Engineer: The target is the ribosome maturation factor RimM from Propionibacteriaceae, a protein that helps assemble the small ribosomal subunit. The binder is a 72-residue helical minibinder. Here are both chains.
Target sequence: MSIVRHGLATDPSTERPTIEVGRSVFVTPGGMMSSTVEVLVAVVGRAHGVRGDVTLTIRTDEPERRFVPGQQVRTSTGRVLEIAAARNVSGRWQVHFVSVDDRTEAQTLTGVELFANVPADESPEGDEEYYDRQLIGLRVLRADGSLGGVVSEVIHGAAQDLLVVDVEGTPRLVPFVSALVPVINLTGGWLQLADVGGLLEEMTQ
Starting binder: SRERERRLRRLMEDMVEFMLFEVGISPQDFLPLFLYEDEEDFLRGLREFYERHIKDPEHRREFERRFNEFMR

Predicted structure:
């Protein structure tokens, strides 16, 4: 799961887009559908101690949000586990799973991938932060309100991120910074570009 | 480090505002700065861009101030 920064420097690095593995849909009372996405959050490391604890190799930009007591995760082998306790010791995450109470059982989990179901409309907790999936598909409006294109991809760079905007089949790059993308309306399904020249234009040779 | 990564992102955000609104450089001209995949290449590219595109002495002093602050 990758987080896209809207021009503000924050921790940590983004997840890469190939981690999303599926979409789940739930029917609520009254027939409305509520959707989730399944995201890779960690790979289980080595057993720690003798009481069933394990370390985690983190695969999410928001481990404090994902690794909390009560959170359920699915292993790559299909087992559902519940986090009983989690702690971060100097950047190393350790968790205890409900019913994983000895070292032998913990060792069977080494190397498995952990997936969490999160609401499809969930946003990162940081201000002006977005997941790639929230931005892909948004309509891109020019400053005058006219449709310029649709976000097709997010490219993560060393300093800042770029939106790839599909303009009638032709990709255009837009730096994802507040000075160039001042308005983002996720509910409305669009974002709006600043009134500056040189956006959505073909790079001339 | 993660702290340096944050500072790098802040540098670039500040530079975009400076280039757009104080210097008046078109996004098309500075867009290639967003294509570097690592910090060393980015900083080299940013310096080369500065030397090529920012000529006004006041703007050059401000660029150098921001760049040197990051490098400390």
């Amino acid at each position: 799961m990758s987080i896209v920064r809207h021009g503000l420097a924050t921790d940590p690095s983004t997840e890469r887009p190939t981690i999303e593995v599926g979409r789940s849909v739930f029917v609520t009372p009254g027939g409305m559908m509520s959707s989730t996405v399944e995201v890779l959050v960690a790979v289980v490391g080595r057993a720690h101690g003798v009481r069933g604890d394990v370390t985690l190799t983190i695969r999410t930009d928001e481990p404090e949000r994902r690794f909390v007591p009560g959170q359920q995760v699915r292993t790559s082998t299909g087992r559902v586990l519940e986090i009983a306790a989690a702690r971060n010791v100097s950047g190393r995450w350790q968790v205890h799973f409900v019913s994983v109470d000895d070292r032998t059982e913990a060792q069977t989990l080494t190397g498995v991938e952990l997936f969490a179901n999160v609401p499809a409309d969930e946003s990162p907790e940081g201000d002006e932060e977005y997941y790639d999936r929230q931005l892909i598909g948004l309509r891109v409006l020019r400053a005058d309100g006219s449709l310029g294109g649709v976000v097709s991809e997010v490219i993560h760079g060393a300093a800042q991120d770029l939106l790839v905007v599909d303009v009638e089949g032709t990709p255009r790059l837009v730096p994802f910074v507040s000075a160039l993308v001042p308005v983002i309306n996720l509910t409305g399904g669009w974002l709006q570009l600043a009134d500056v020249g040189g956006l959505l234009e073909e790079m001339t040779q | 480090s993660r702290e340096r990564e944050r500072r790098l992102r802040r540098l670039m955000e500040d530079m975009v505002e400076f280039m757009l609104f104080e210097v008046g450089i078109s996004p098309q001209d500075f867009l290639p700065l967003f294509l570097y995949e690592d910090e060393e290449d980015f900083l080299r590219g940013l310096r080369e861009f500065y030397e090529r595109h920012i000529k006004d002495p006041e703007h050059r002093r401000e660029f150098e101030r921001r760049f040197n602050e990051f490098m400390r």
How does the starting design sit?

Analyst: First, a caution: every structure and every verdict on binding here is computed, and nothing has been tested at the bench. In the model, helix 1 of the binder lies across the target. Its Leu8 and Met12 rest on target Ala159, its Glu13 side chain hydrogen-bonds to the backbone of target Leu8, and its Arg6 forms a salt bridge with target Asp11. Helix 2 brings the greasy side chains. Binder Phe34 sits among target Gln160, Leu162, Pro175 and Val177, while Leu31 and Leu35 cover Leu173, Pro175, Met203 and Leu162. The loop after it runs along Ala158, and Phe42 of helix 3 touches Ala159. This is the current lead until something beats it.

Engineer: Round one has two edits: aspartate in place of Glu13, and tyrosine in place of Phe42. Glu13 touches target Gly7 and Leu8 as well as making its hydrogen bond, and Phe42 rests on Ala159. In what direction, if any, would they move binding to the target?

Analyst: Downward, by prediction, so the lead stays as it is. Asp13 now hydrogen-bonds to target Gln160 instead, and Tyr42 still rests on Ala159. One possible cost is the polar hydroxyl that tyrosine brings to a nonpolar contact, but the two edits can't be separated.

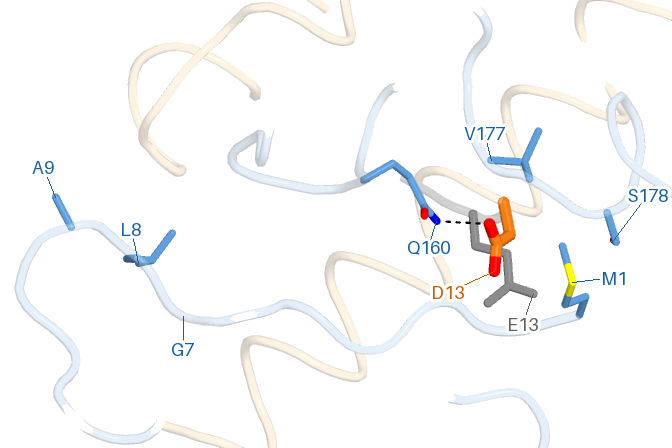
Aspartate in place of Glu13, with target Gly7, Leu8, Gln160 and Ser178 among the residues drawn; the old side chain is gray, the new one orange and the target's residues blue. These views use one predicted model apiece and draw its polar contacts as dashes; the description keeps to bonds found in a majority of the models.

Engineer: Now three edits on the same lead: tyrosine in place of Leu8, tyrosine in place of Leu20, and isoleucine in place of Phe34. Leu8 rests on Ala159, Leu20 on Leu180, and Phe34 fills its spot between Gln160, Leu162, Pro175 and Val177. Is the interaction with the target likely to be reinforced?

Analyst: No, it is likely undermined, and the predicted drop is large. The lead is unchanged. The model finds no placement it trusts, so there are no new contacts to read. All three edits alter the size or polarity of greasy contact residues, which may be why, though none can be singled out.

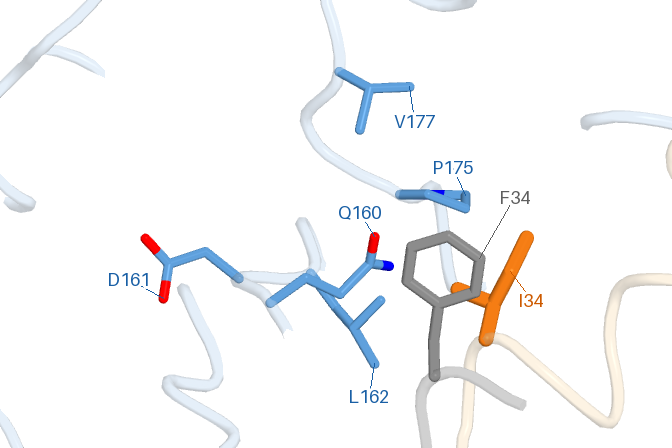
Isoleucine in place of Phe34, with target Gln160, Asp161, Leu162, Pro175 and Val177.

Engineer: Next, tyrosine in place of Phe34 and methionine in place of Glu37. Phe34 is as before, and Glu37, in the loop after helix 2, only grazes Ala158. Does the pair help or hurt?

Analyst: It hurts, according to the prediction, and the lead holds. Tyr34 keeps Gln160, Leu162 and Pro175 but loses Val177. Met37 picks up Gly157. The likelier problem is the hydroxyl tyrosine adds in a mostly nonpolar spot, though Met37 could share the blame.

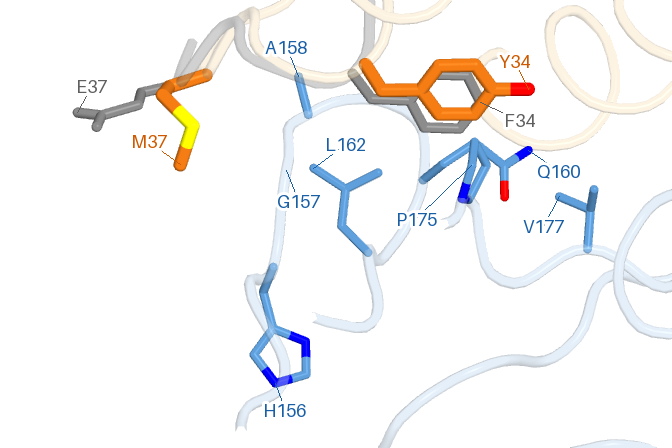
Tyrosine in place of Phe34 and methionine in place of Glu37, with target Gly157, Ala158, Gln160, Leu162, Pro175 and Val177 among the residues drawn.

Engineer: Keep Phe34, then, and put glutamine in place of Glu13 with methionine in place of Glu37. Glu13 has its hydrogen bond to the Leu8 backbone, and Glu37 has its slight touch on Ala158. Does this leave binding intact?

Analyst: Yes, essentially untouched in the prediction, which isn't enough to replace the lead. Gln13 gives up the Gly7 and Leu8 contacts for a faint one with Gln160, and Met37 lightly meets His156, Gly157 and Ala158. The inference is that Glu13's charge and hydrogen bond carry little weight here, unless Met37 is compensating.

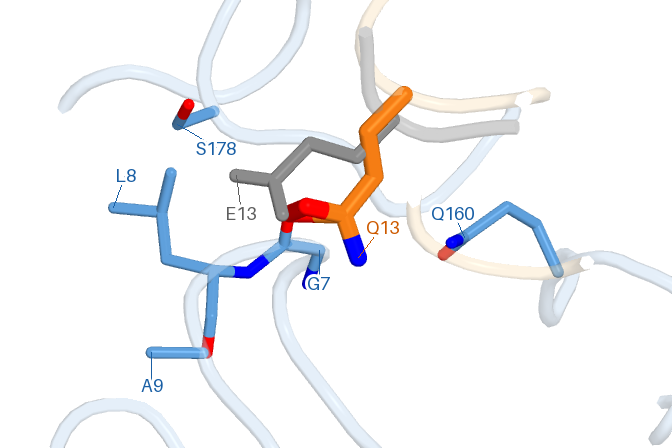
Glutamine in place of Glu13, with target Gly7, Leu8, Ala9, Gln160 and Ser178.

Engineer: Three edits this time: serine in place of Glu5, valine in place of Leu8, and tryptophan in place of Leu31. Glu5 just reaches target Ser13, Leu8 rests on Ala159, and Leu31 lies against Leu173, Pro175 and Met203. Would you call the result a stronger or weaker binder?

Analyst: Weaker, and by a wide margin in the prediction. The lead carries on. Again the model can't commit to a bound arrangement, so the contacts explain nothing directly. Tryptophan is much bulkier than leucine and may not fit at position 31, but valine at position 8 is an equally open suspect.

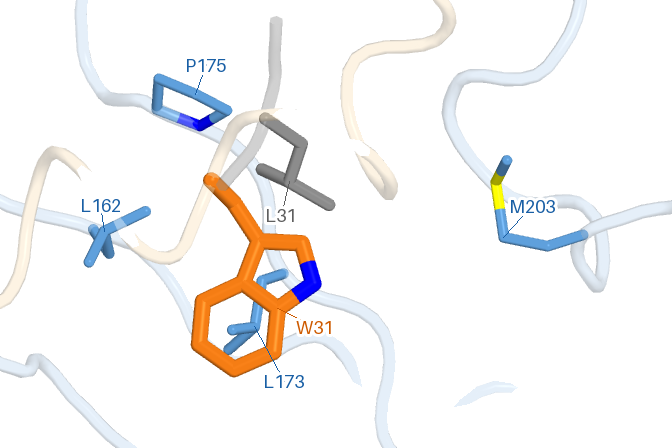
Tryptophan in place of Leu31, with target Leu162, Leu173, Pro175 and Met203.

Engineer: Something milder: lysine in place of Arg9 and tyrosine in place of Asp38. Arg9 touches target Ala9 and makes a hydrogen bond to Gln160 through its own backbone. Asp38 skims Ala158. Would this help or hurt the interaction with the target?

Analyst: Neither, really; predicted binding is about level, and the lead remains. Lys9 keeps the backbone hydrogen bond and spreads over target Leu8, Ala9, Thr10, Ala159 and Gln160. Tyr38 still only skims Ala158. Lysine preserves the positive charge, which fits a neutral result.

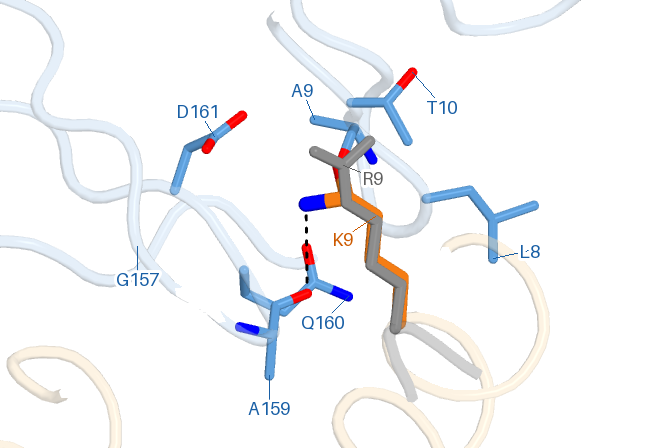
Lysine in place of Arg9, with target Leu8, Ala9, Thr10, Ala159 and Gln160 among the residues drawn.

Engineer: Then lysine in place of Arg10, methionine in place of Leu20, and methionine in place of Phe34. Arg10 brushes target Ala9, Leu20 rests on Leu180, and Phe34 is in its usual spot. In what direction would binding go?

Analyst: Downward, the model expects, so these edits are dropped. Lys10 has no lasting contact, and Met20 gains Val196 beside Leu180. Met34 holds Leu162 and Pro175 but loses Gln160 and Val177. Arg9 even gains a salt bridge with target Asp161, without rescuing the design. Losing the aromatic ring at position 34 is a plausible reason, not an isolated one.

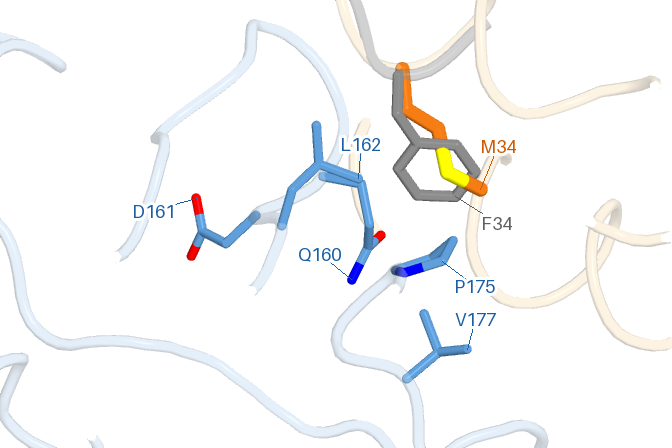
Methionine in place of Phe34, with target Gln160, Asp161, Leu162, Pro175 and Val177.

Engineer: Back to the loop: lysine in place of Glu37, together with tyrosine in place of Phe21. Phe21, near the end of helix 1, grazes Ala179, and Glu37 grazes Ala158. Is the interaction likely to be reinforced?

Analyst: Yes, likely reinforced, so this version becomes the current lead, carrying Tyr21 and Lys37. The Lys37 side chain hydrogen-bonds to the backbone of target His156, and Tyr21 lightly touches Val196 as well as Ala179. The new polar contact at position 37 is a reasonable explanation, but Tyr21 arrived with it.

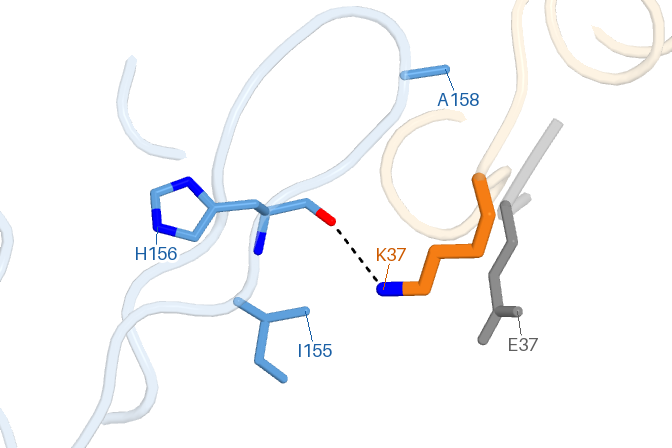
Lysine in place of Glu37, with target Ile155, His156 and Ala158.

Engineer: On that lead, glutamine in place of Arg9 and leucine in place of Met12. Arg9 has its backbone hydrogen bond to Gln160, and Met12 rests on Ala159 and Gln160. Do they help or hurt?

Analyst: Neither; the prediction is comparable, and the lead keeps Arg9 and Met12. Gln9 retains the backbone hydrogen bond and also rests on Gln160, while Leu12 covers the same two residues as methionine. Similar size and greasiness probably explain the tolerance at position 12.

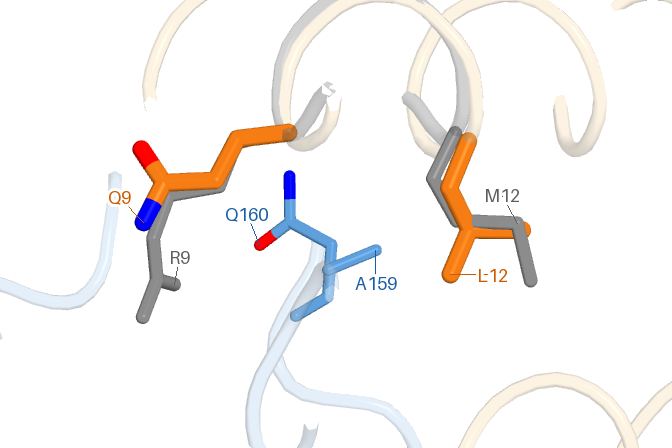
Glutamine in place of Arg9 and leucine in place of Met12, with target Ala159 and Gln160, the old binder laid onto the new pose.

Engineer: Aspartate in place of Glu13 comes up again, now with alanine in place of Val16. In this lead Glu13 only brushes Gln160, and Val16 rests on Val177. Does the pair leave binding intact?

Analyst: Yes, and it is predicted to improve it, so Asp13 and Ala16 join the lead. Asp13 now hydrogen-bonds to target Ser178, including its backbone, and Ala16 still meets Val177. Elsewhere, Arg6 gains a salt bridge with Glu129. An acid facing a polar serine is a sensible match, but aspartate fared worse in its earlier pairing, so its value may depend on its neighbors.

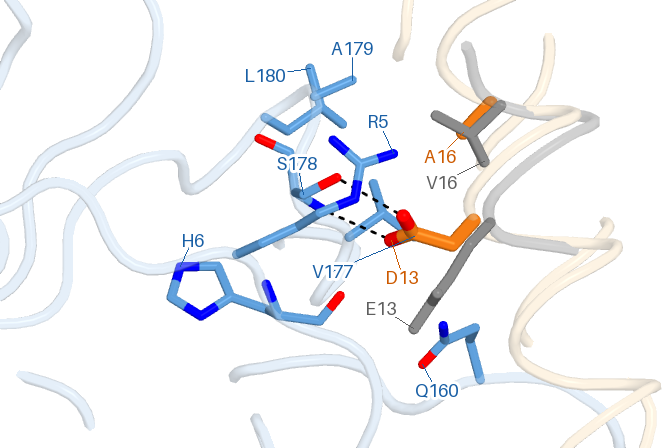
Aspartate in place of Glu13 and alanine in place of Val16, with target Gln160, Val177, Ser178, Ala179 and Leu180 among the residues drawn.

Engineer: What about tyrosine in place of the new Ala16, plus asparagine in place of Gln28? Ala16 lies on Val177, and Gln28 on Gly198. Stronger or weaker?

Analyst: Weaker, with a large predicted loss, so Ala16 and Gln28 stay. No trustworthy pose emerges. Tyrosine is far larger than alanine, and crowding against the target is the likelier cause, though the asparagine isn't cleared.

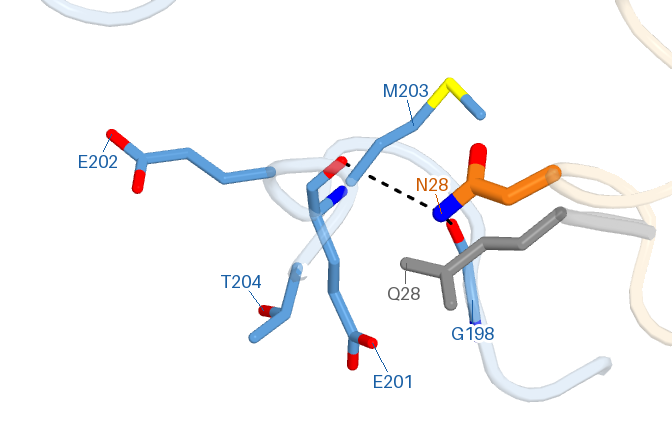
Asparagine in place of Gln28, with target Gly198, Glu201, Glu202, Met203 and Thr204.

Engineer: Next, phenylalanine back in place of Tyr21, with valine in place of Phe34. Tyr21 rests on Val196, and Phe34 still has Gln160, Leu162, Pro175 and Val177. Would that help or hurt?

Analyst: Hurt, and badly, by the model's estimate; the lead is unaltered. Phe21 covers Ala179 and Val196. Val34 touches Gln160, Asp161, Leu162 and Pro175, but not Val177. Valine is much smaller than phenylalanine and probably fills the spot poorly, yet the surviving contacts don't account for so large a drop.

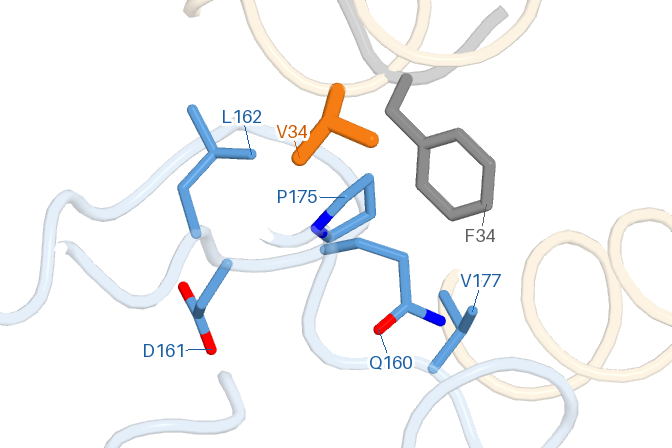
Valine in place of Phe34, with target Gln160, Asp161, Leu162, Pro175 and Val177.

Engineer: Now the start of helix 1: valine in place of Arg2 and methionine in place of Arg9. The Arg2 side chain hydrogen-bonds to the backbone of target Asp61. Arg9 touches Leu8, Ala159 and Gln160 and keeps its backbone hydrogen bond. Which way does binding move?

Analyst: Sharply downward in the prediction, so both arginines stay. Val2 finds no steady contact. Met9 keeps the backbone hydrogen bond and rests on Thr10, Ala159 and Gln160. Arg6 also loses its salt bridge with Glu129. Lost polar and charged contacts near the helix start are the likely reason, with the share of each edit unknown.

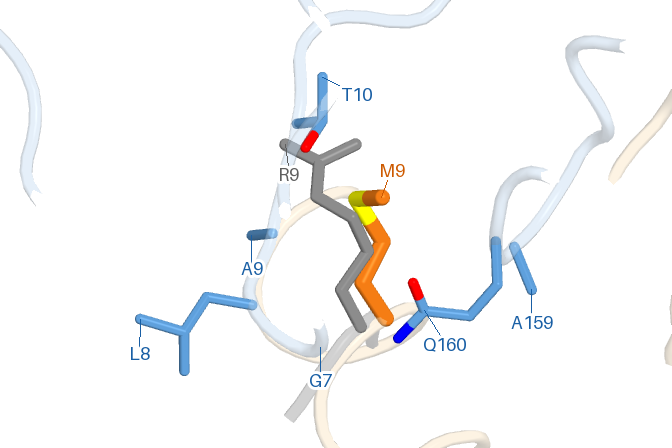
Methionine in place of Arg9, with target Gly7, Leu8, Ala9, Thr10, Ala159 and Gln160.

Engineer: Positions 21 and 34 again: valine in place of Tyr21 and threonine in place of Phe34, whose contacts are unchanged. Is the interaction reinforced?

Analyst: No, likely undermined, and the lead stands. Val21 barely meets Ala179. Thr34 keeps Gln160, Leu162 and Pro175 but not Val177, and Arg9's backbone hydrogen bond disappears. Threonine is both smaller and more polar than phenylalanine, a poor match for this greasy patch, though Val21 may contribute.

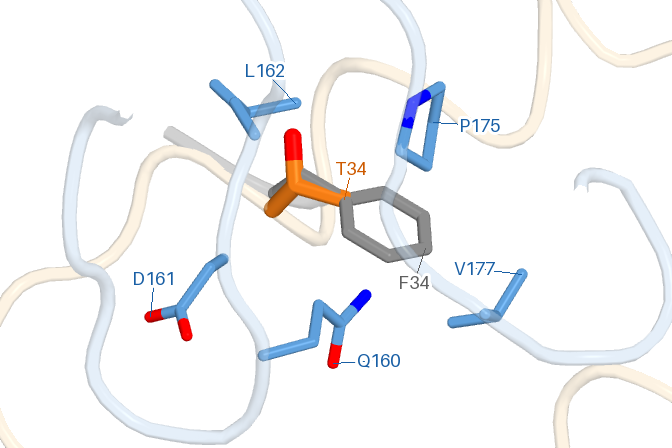
Threonine in place of Phe34, with target Gln160, Asp161, Leu162, Pro175 and Val177.

Engineer: Three edits: phenylalanine in place of Leu11, phenylalanine in place of Leu35, and glutamate in place of Asp38. Leu11 has no steady contact with the target, Leu35 rests on Leu162, and Asp38 skims Ala158. Does the set help or hurt?

Analyst: It helps, the prediction says, and all three edits enter the lead. Phe35 reaches Leu173 as well as Leu162, so a larger greasy surface is the likely gain. Phe11 still touches nothing on the target, so any effect there would be indirect, and Glu38 skims Ala158 as before.

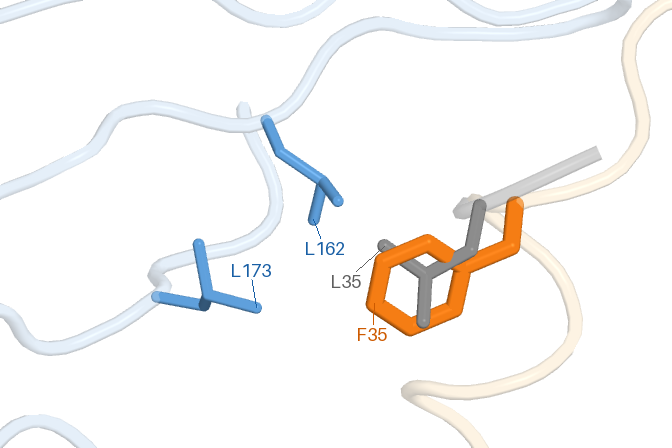
Phenylalanine in place of Leu35, with target Leu162 and Leu173.

Engineer: Where does that leave the design overall?

Analyst: This last lead is the overall best, and it is predicted to bind far better than the starting design. It carries Phe11, Asp13, Ala16, Tyr21, Phe35, Lys37 and Glu38.
Final binder: SRERERRLRRFMDDMAEFMLYEVGISPQDFLPLFFYKEEEDFLRGLREFYERHIKDPEHRREFERRFNEFMR

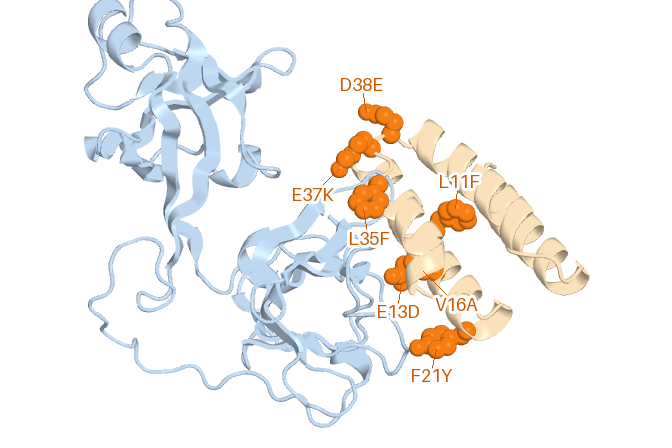
The whole final complex, with the target pale blue, the binder pale orange, and the side chains that differ from the start shown as orange spheres.

Engineer: So what does this target want from a binder?

Analyst: The predictions favor a greasy center with polar contacts around it. At position 34, keep phenylalanine: isoleucine, tyrosine, methionine, valine and threonine all came in weaker sets, and wherever a pose could be read, the Val177 contact was gone. Around it, leucine at 31 and phenylalanine at 35 suit Leu173 and its neighbors. On helix 1, leucine is the safer choice at 8 and 20, and position 12 accepts methionine or leucine. Position 16 favors something small, since alanine came in with a gain and tyrosine with a collapse.

For the polar contacts, the predictions favor arginine at 2 and 6, near target Asp61 and Glu129, and lysine at 37 for the His156 backbone. Aspartate at 13 can pair with Ser178, but only the version with Ala16 gained. Position 9 is forgiving: lysine and glutamine were both neutral there. What to avoid is shrinking or adding polarity at 34, bulk at 16, and probably tryptophan at 31. Most edits traveled in company, so single changes would be the way to firm up these lessons.